Minibinder design review: ribosomal subunit interface protein

The target was the ribosomal subunit interface protein from the Parcubacteria group, possibly a single domain of it.

Target sequence: MVFQNITFKHTNTEVGDGMDAYTTEKLNSLLKYVSEDQEAKAEVEYEKIVAHRTGPVCRVEVNIWVGGDIYRSENTQATFEAAVDVARDELDQEMGKAHKRRHSMLRRGGRKIKEMMRFG

Starting binder sequence: QPTIERLPLRLPSGRTIIVEYDDPRLREDAGRIEPELPADTSLEGIARVAIAFAAAIIKRYGKRIAELQALPDGSYRVRFDDGSTLTARAQ

Co-folded model of the target and the binder:
């Protein structure tokens, strides 16, 4: 399974060599939450925030569409790699919660039908 | 007139992945790129090959990826910010 589409936007920055591949590998780990009959799309933005006088300046925003749902993460860290790691972890939590809810609902629905068929 | 170069990659399975690219600067370097070869011609394997080539191109020429796309014909395309493309497909 792969993302059907990933777009990258670079705002006020030139990310280093291999950064897009790094991000893609990190985001691909989230496809375990996507069903085989669904498509997933992602948008990634890297932004260097030059107005910050102190603190981290590497902002990453990720949007992921799975079916009709959207999952979004945004954070700013000292490096783009760190910001991508944080974004992936946040999306893993949110997509994982939604996946478990859907899986639990399907199991209960299937069990309920099976019980009804046994008596009916 | 744009030209499409092709590089066949023979897999351990005996299947072949074709990498196509339209940047003439890549002709001399494409044969030197040694990606980890997938076991088969699954879309995941094809995509991994395309991304490995893209990563090498980014490292050497400073390009950025604008878009990664799984195409309906089962190929996987990388579009760079300069408009050039690299596409992997099963033969």
């Amino acid at each position: 399974m792969v993302f059907q589409n990933i777009t990258f936007k670079h705002t006020n920055t030139e990310v280093g060599d291999g950064m897009d591949a790094y991000t893609t590998e990190k985001l691909n780990s989230l496809l375990k939450y996507v069903s085989e009959d669904q498509e997933a799309k992602a948008e990634v933005e890297y932004e260097k925030i030059v107005a910050h006088r102190t603190g981290p300046v590497c902002r990453v925003e990720v949007n992921i569409w799975v079916g009709g749902d959207i999952y979004r993460s945004e954070n700013t860290q000292a490096t783009f790699e760190a910001a991508v790691d944080v974004a992936r972890d946040e999306l893993d939590q949110e997509m994982g919660k939604a996946h478990k809810r859907r899986h639990s609902m399907l199991r209960r629905g299937g069990r309920k039908i099976k019980e009804m068929m046994r008596f009916g | 007139q744009p030209t499409i170069e092709r590089l066949p990659l023979r897999l351990p399975s005996g299947r072949t992945i074709i990498v196509e690219y339209d940047d003439p600067r890549l002709r001399e370097d494409a044969g030197r790129i040694e990606p980890e070869l997938p076991a088969d011609t699954s879309l995941e394997g094809i995509a991994r090959v395309a991304i490995a080539f893209a990563a090498a191109i980014i490292k050497r020429y400073g390009k950025r990826i604008a878009e990664l796309q799984a195409l309906p014909d089962g190929s996987y395309r990388v579009r760079f910010d300069d408009g050039s493309t690299l596409t992997a497909r099963a033969q």

Every structure and every effect on binding described here was a computational judgment drawn from a predicted interface, not a measurement.

The first step made the substitution I65L in a binder loop, and predicted affinity decreased. Leucine, like isoleucine, rested against target F8 and D20 and kept a backbone hydrogen bond to D20. Elsewhere, binder I51 lost its contact with target A21, so the new side-chain shape may have disturbed the fit of the second helix. The starting design remained the reference, the best design so far.

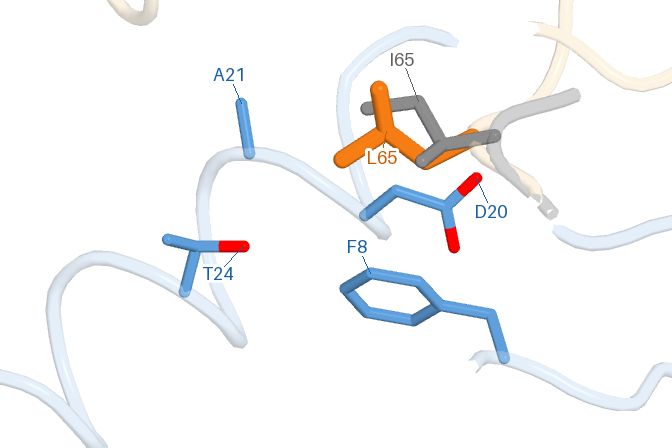
I65L is shown with target F8, D20, A21 and T24, with the old side chain in gray, the new one in orange and target residues in blue. Throughout, dashed lines are the polar contacts of just the one model drawn; the text follows the consensus of the predictions, so the two can differ.

L68I, in the binder's third strand, left predicted binding about the same and was not kept. Both residues paired their backbone with target I6 and touched target I6, F8 and T24, suggesting that this largely nonpolar patch accepted either isomer. Binder I51 gained a contact with target T24, to no evident benefit.

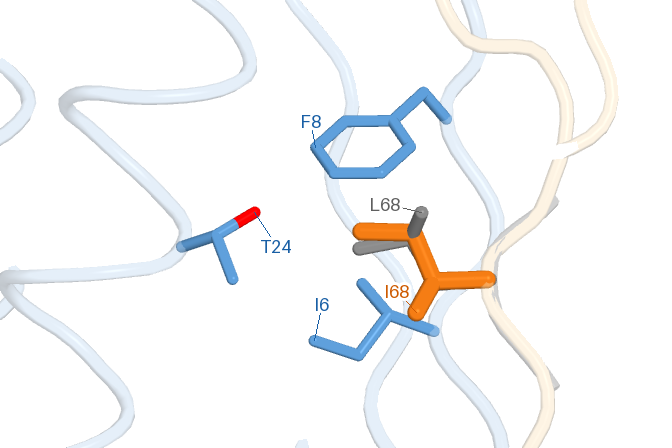
L68I is shown with target I6, F8 and T24.

Combining E44N and I65N made predicted binding far weaker. In the reference, E44 in the second helix lay against target M1 and hydrogen-bonded to its backbone, while I65 met target F8 and D20. The variant could not be placed reliably on the target. Asparagine may have been too short at one site or too polar at the other, but the step did not separate the two.

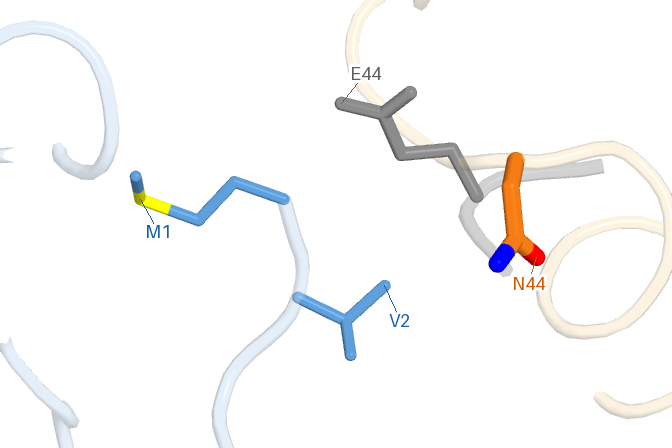
E44N is shown near target M1 and V2, with the variant overlaid on the reference pose.

With A30P and Q69E together, predicted affinity decreased. Position 30, in the binder's first helix, had no consistent target contact before or after, and position 69 only grazed target Q4 and N5 in both designs. The contacts did not explain the loss, although proline can strain a helix.

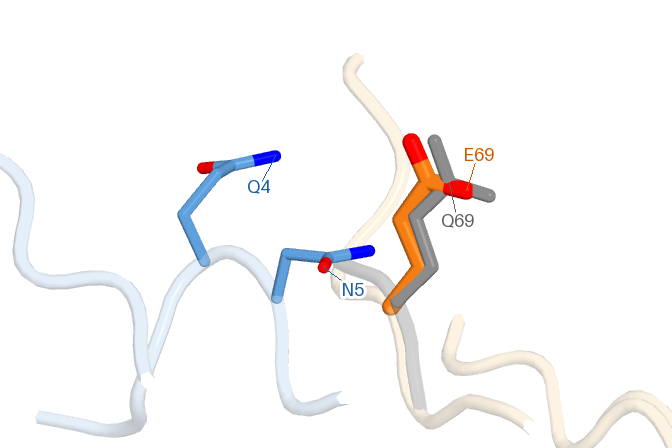
Q69E is shown beside target Q4 and N5.

E44D with A70M lowered predicted affinity sharply. No dependable binding arrangement emerged, whereas the reference had E44 on target M1 and A70 paired backbone to backbone with target Q4. Aspartate kept the charge but may have lacked the reach, or methionine may have crowded the strand pairing.

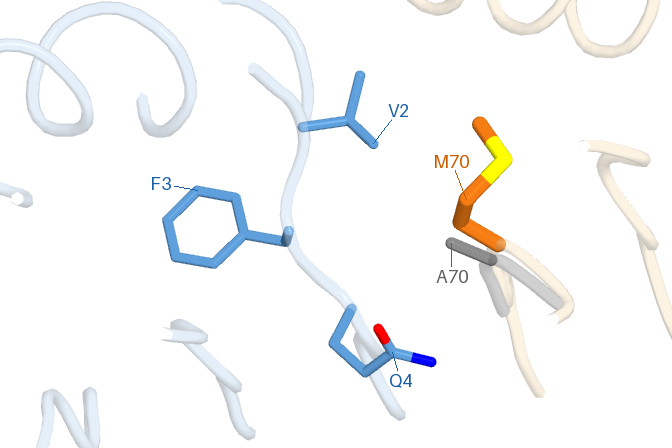
A70M is shown with target V2, F3 and Q4.

L43Y, in the binder's second helix, gave far weaker predicted binding. Leucine had made a nonpolar contact with target V2, and with tyrosine the binder's placement became uncertain. A large aromatic ring was probably a poor fit beside that small valine.

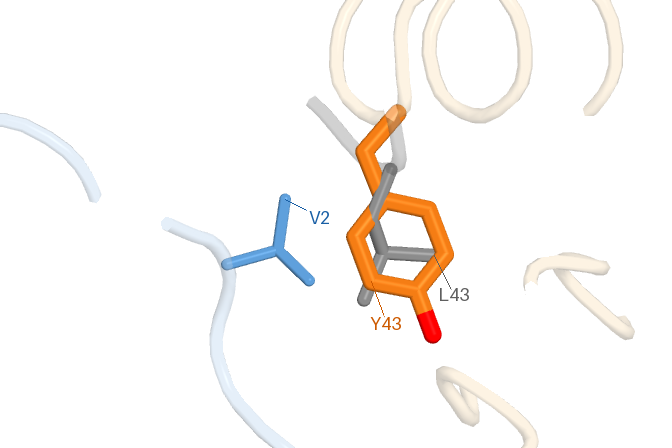
L43Y is shown next to target V2.

When L43Y was paired with E67D, predicted affinity again fell far below the reference, and the complex could not be modelled with confidence. E67, in the third strand, had hydrogen-bonded to target N5 and lain against N5 and T7. Since L43Y alone had caused a large loss, the step said little about the shorter acid.

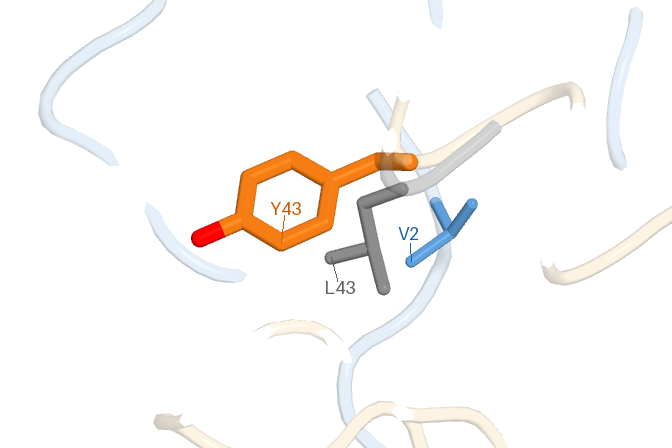
L43Y is shown with target V2, with the double variant superimposed on the reference pose.

The next step combined E44I and I58K, and predicted binding was much weaker. The variant had no trustworthy pose. Isoleucine could not supply a side-chain hydrogen bond to target M1, while lysine replaced a second-helix residue that had rested on target D17. Any attraction between lysine and that aspartate was apparently insufficient, and neither substitution could be blamed alone.

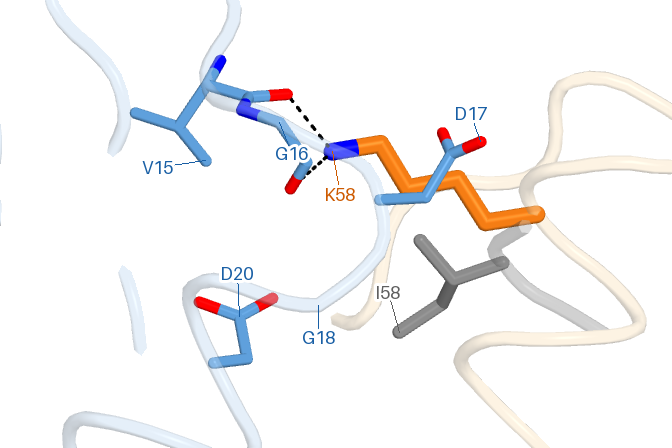
I58K is shown with target V15, G16, D17, G18 and D20.

I58S on its own increased predicted affinity greatly. Isoleucine had pressed against target D17, whereas serine only brushed it. A small polar residue may have suited this acidic loop better than a bulky hydrophobic one, and neighboring binder K59 now lay against D17, a plausible charge match. This variant became the reference, and S58 was carried forward.

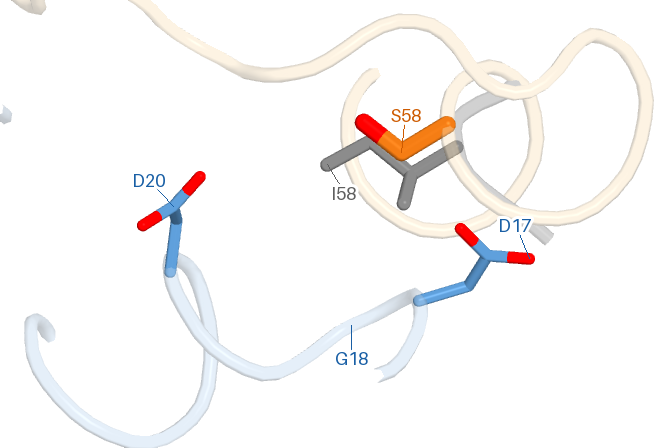
I58S is shown with target D17, G18 and D20.

On that background, I65E made predicted binding far weaker. Isoleucine had contacted target F8 and D20, but the glutamate variant found no reliable placement. A negative charge probably sat badly between an aromatic ring and another acid.

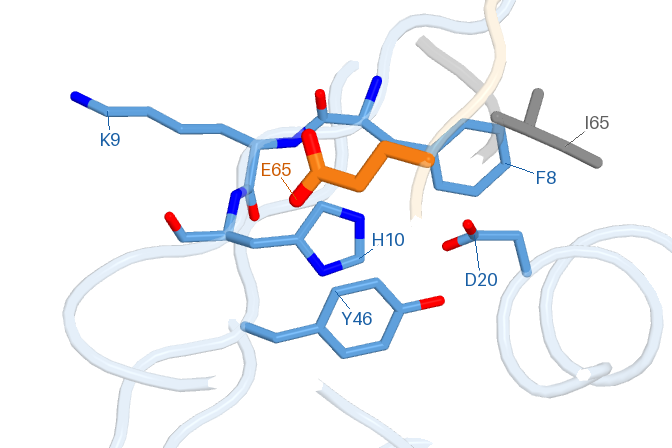
I65E is shown among target F8, K9, H10, D20 and Y46, with the variant overlaid on the reference pose.

L43V left predicted affinity essentially unchanged. Valine preserved the contact with target V2, suggesting that a smaller aliphatic side chain was sufficient there. The reference retained leucine.

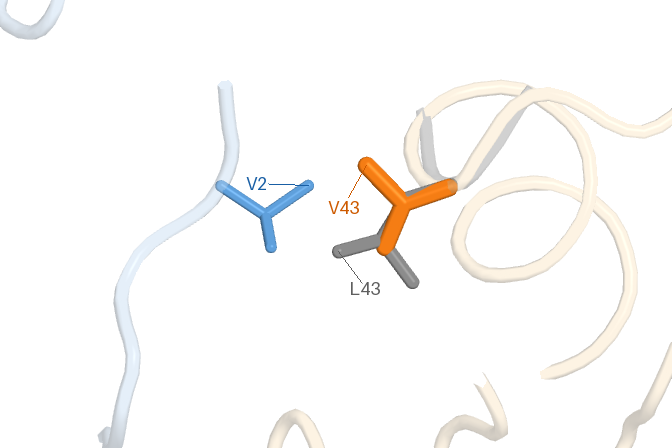
L43V is shown beside target V2.

K59E together with A70G produced a large decrease in predicted affinity. E59 still touched target D17, which put two acids together where the charges had been opposite. G70 kept the backbone pairing with target Q4 and added another backbone hydrogen bond to it, but lost alanine's packing. Charge repulsion, a more flexible strand or both could have been responsible.

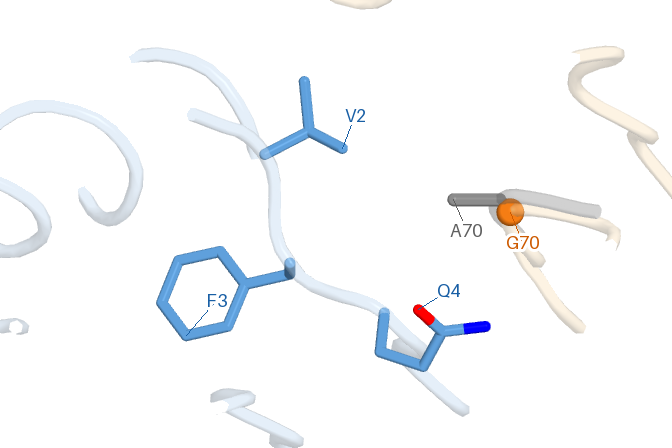
A70G is shown with target V2, F3 and Q4.

After I17V and E67F, predicted binding was weaker. Position 17, in the binder's second strand, made no stable target contact in either form. The binder adopted a different pose, with F67 against target Y71 in place of glutamate's contacts with target N5 and T7. Losing the hydrogen bond to N5 may have encouraged the move, although an internal effect of I17V could not be excluded.

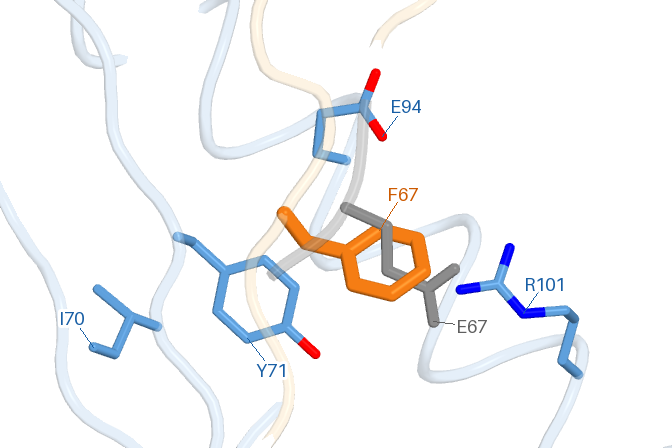
E67F is shown with target I70, Y71, E94 and R101, with the earlier binder overlaid on the new pose.

I51L and I65L were then made together, and predicted affinity increased. In the second helix, position 51 exchanged its contact with target A21 for one with target T24, while L65 preserved the loop's interactions with target F8 and D20. I65L alone had weakened predicted binding in the starting design, so its effect may have depended on L51 or S58, or L51 may have outweighed its cost. Both leucines entered the reference.

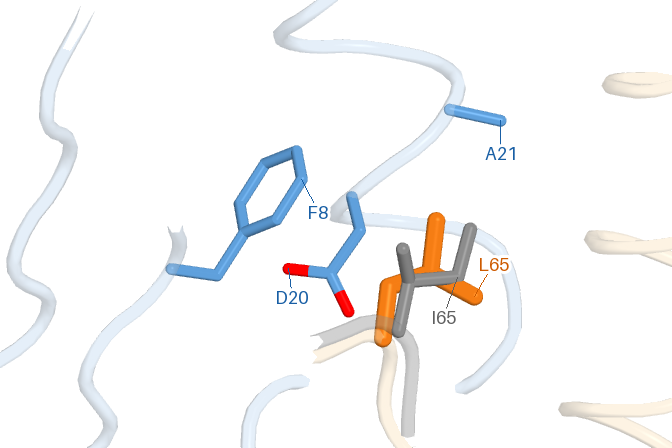
I65L is shown with target F8, D20 and A21.

L43F weakened predicted binding greatly. Phenylalanine still touched target V2, so the contacts alone did not account for the drop. Taken with the tyrosine and valine results, it suggested that aromatic bulk was the difficulty at this position, even without a hydroxyl group.

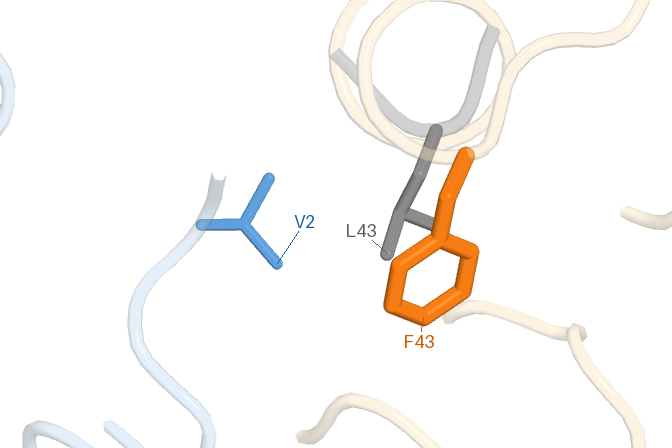
L43F is shown next to target V2.

With P24V and L68V, predicted affinity decreased steeply, and no credible pose was obtained. Binder P24, in the first helix, had made no lasting target contact, while L68 had covered target I6, F8 and T24. Valine may have been too short for a patch that accepted leucine and isoleucine, but removing the proline could also have affected the binder's fold.

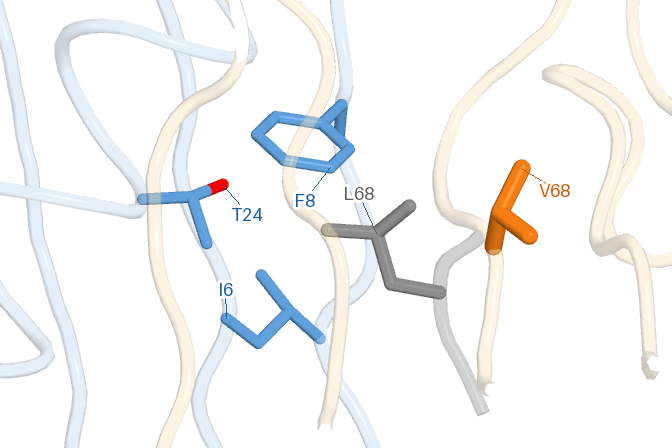
L68V is shown with target I6, F8 and T24, with the variant superimposed on the reference pose.

L51K combined with Q69M resulted in much weaker predicted binding. Lysine still reached target T24, and methionine, like glutamine, only skimmed target Q4 and N5. Elsewhere, binder Y76 lost its contact with target V2. A charge against the target helix may have unsettled the packing, though neither substitution was tested alone.

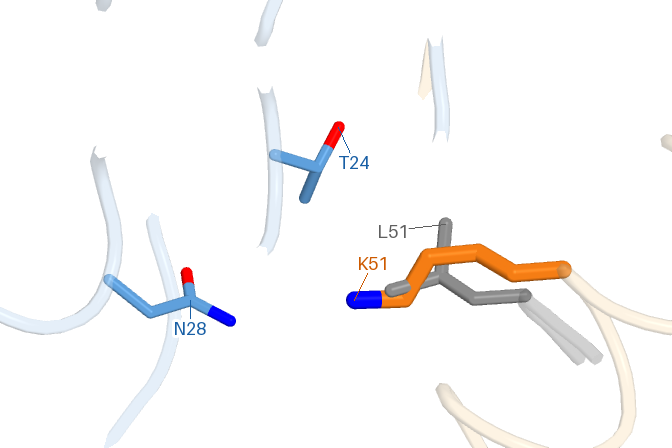
L51K is shown with target T24 and N28.

The best design overall carried I51L, I58S and I65L. Its interface was modelled with confidence, and its predicted binding was far stronger than that of the starting design.

Final binder sequence: QPTIERLPLRLPSGRTIIVEYDDPRLREDAGRIEPELPADTSLEGIARVALAFAAAISKRYGKRLAELQALPDGSYRVRFDDGSTLTARAQ

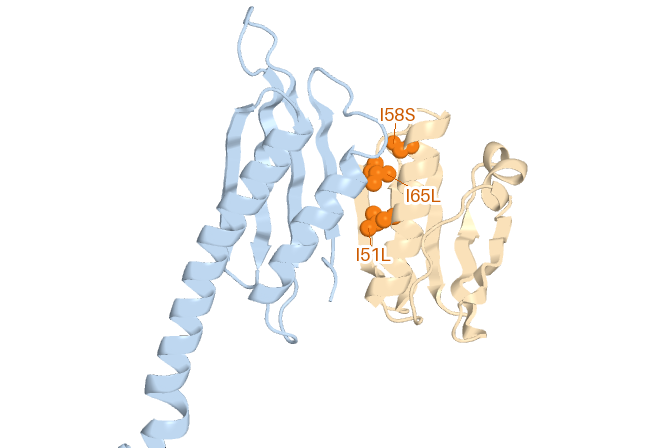
The whole final complex is shown with the target in pale blue, the binder in pale orange and the side chains that differ from the start as orange spheres.

The predictions favored a binder that paired a strand with the target's N-terminal segment, through backbone hydrogen bonds from binder A66, L68 and A70 to target F8, I6 and Q4, respectively. Aliphatic side chains suited the surrounding contacts: leucine or isoleucine at 68 over target I6, F8 and T24, leucine or valine at 43 against target V2, and leucines at 51 and 65 together against target T24, F8 and D20. Beside target D17, the favored arrangement was a small polar serine at 58 with lysine retained at 59. The best design also kept binder E44, R64 and E67 hydrogen-bonded to target M1, T13 and N5, respectively, and binder Y76 against target V2.

The predictions most clearly disfavored aromatic residues at binder position 43, glutamate at 65 and the original bulky isoleucine at 58. Replacing E44, E67 or A70, shortening 68 to valine, and placing lysine at 51 or glutamate at 59 also accompanied weaker predicted binding, but only in paired substitutions, so those cautions were less certain.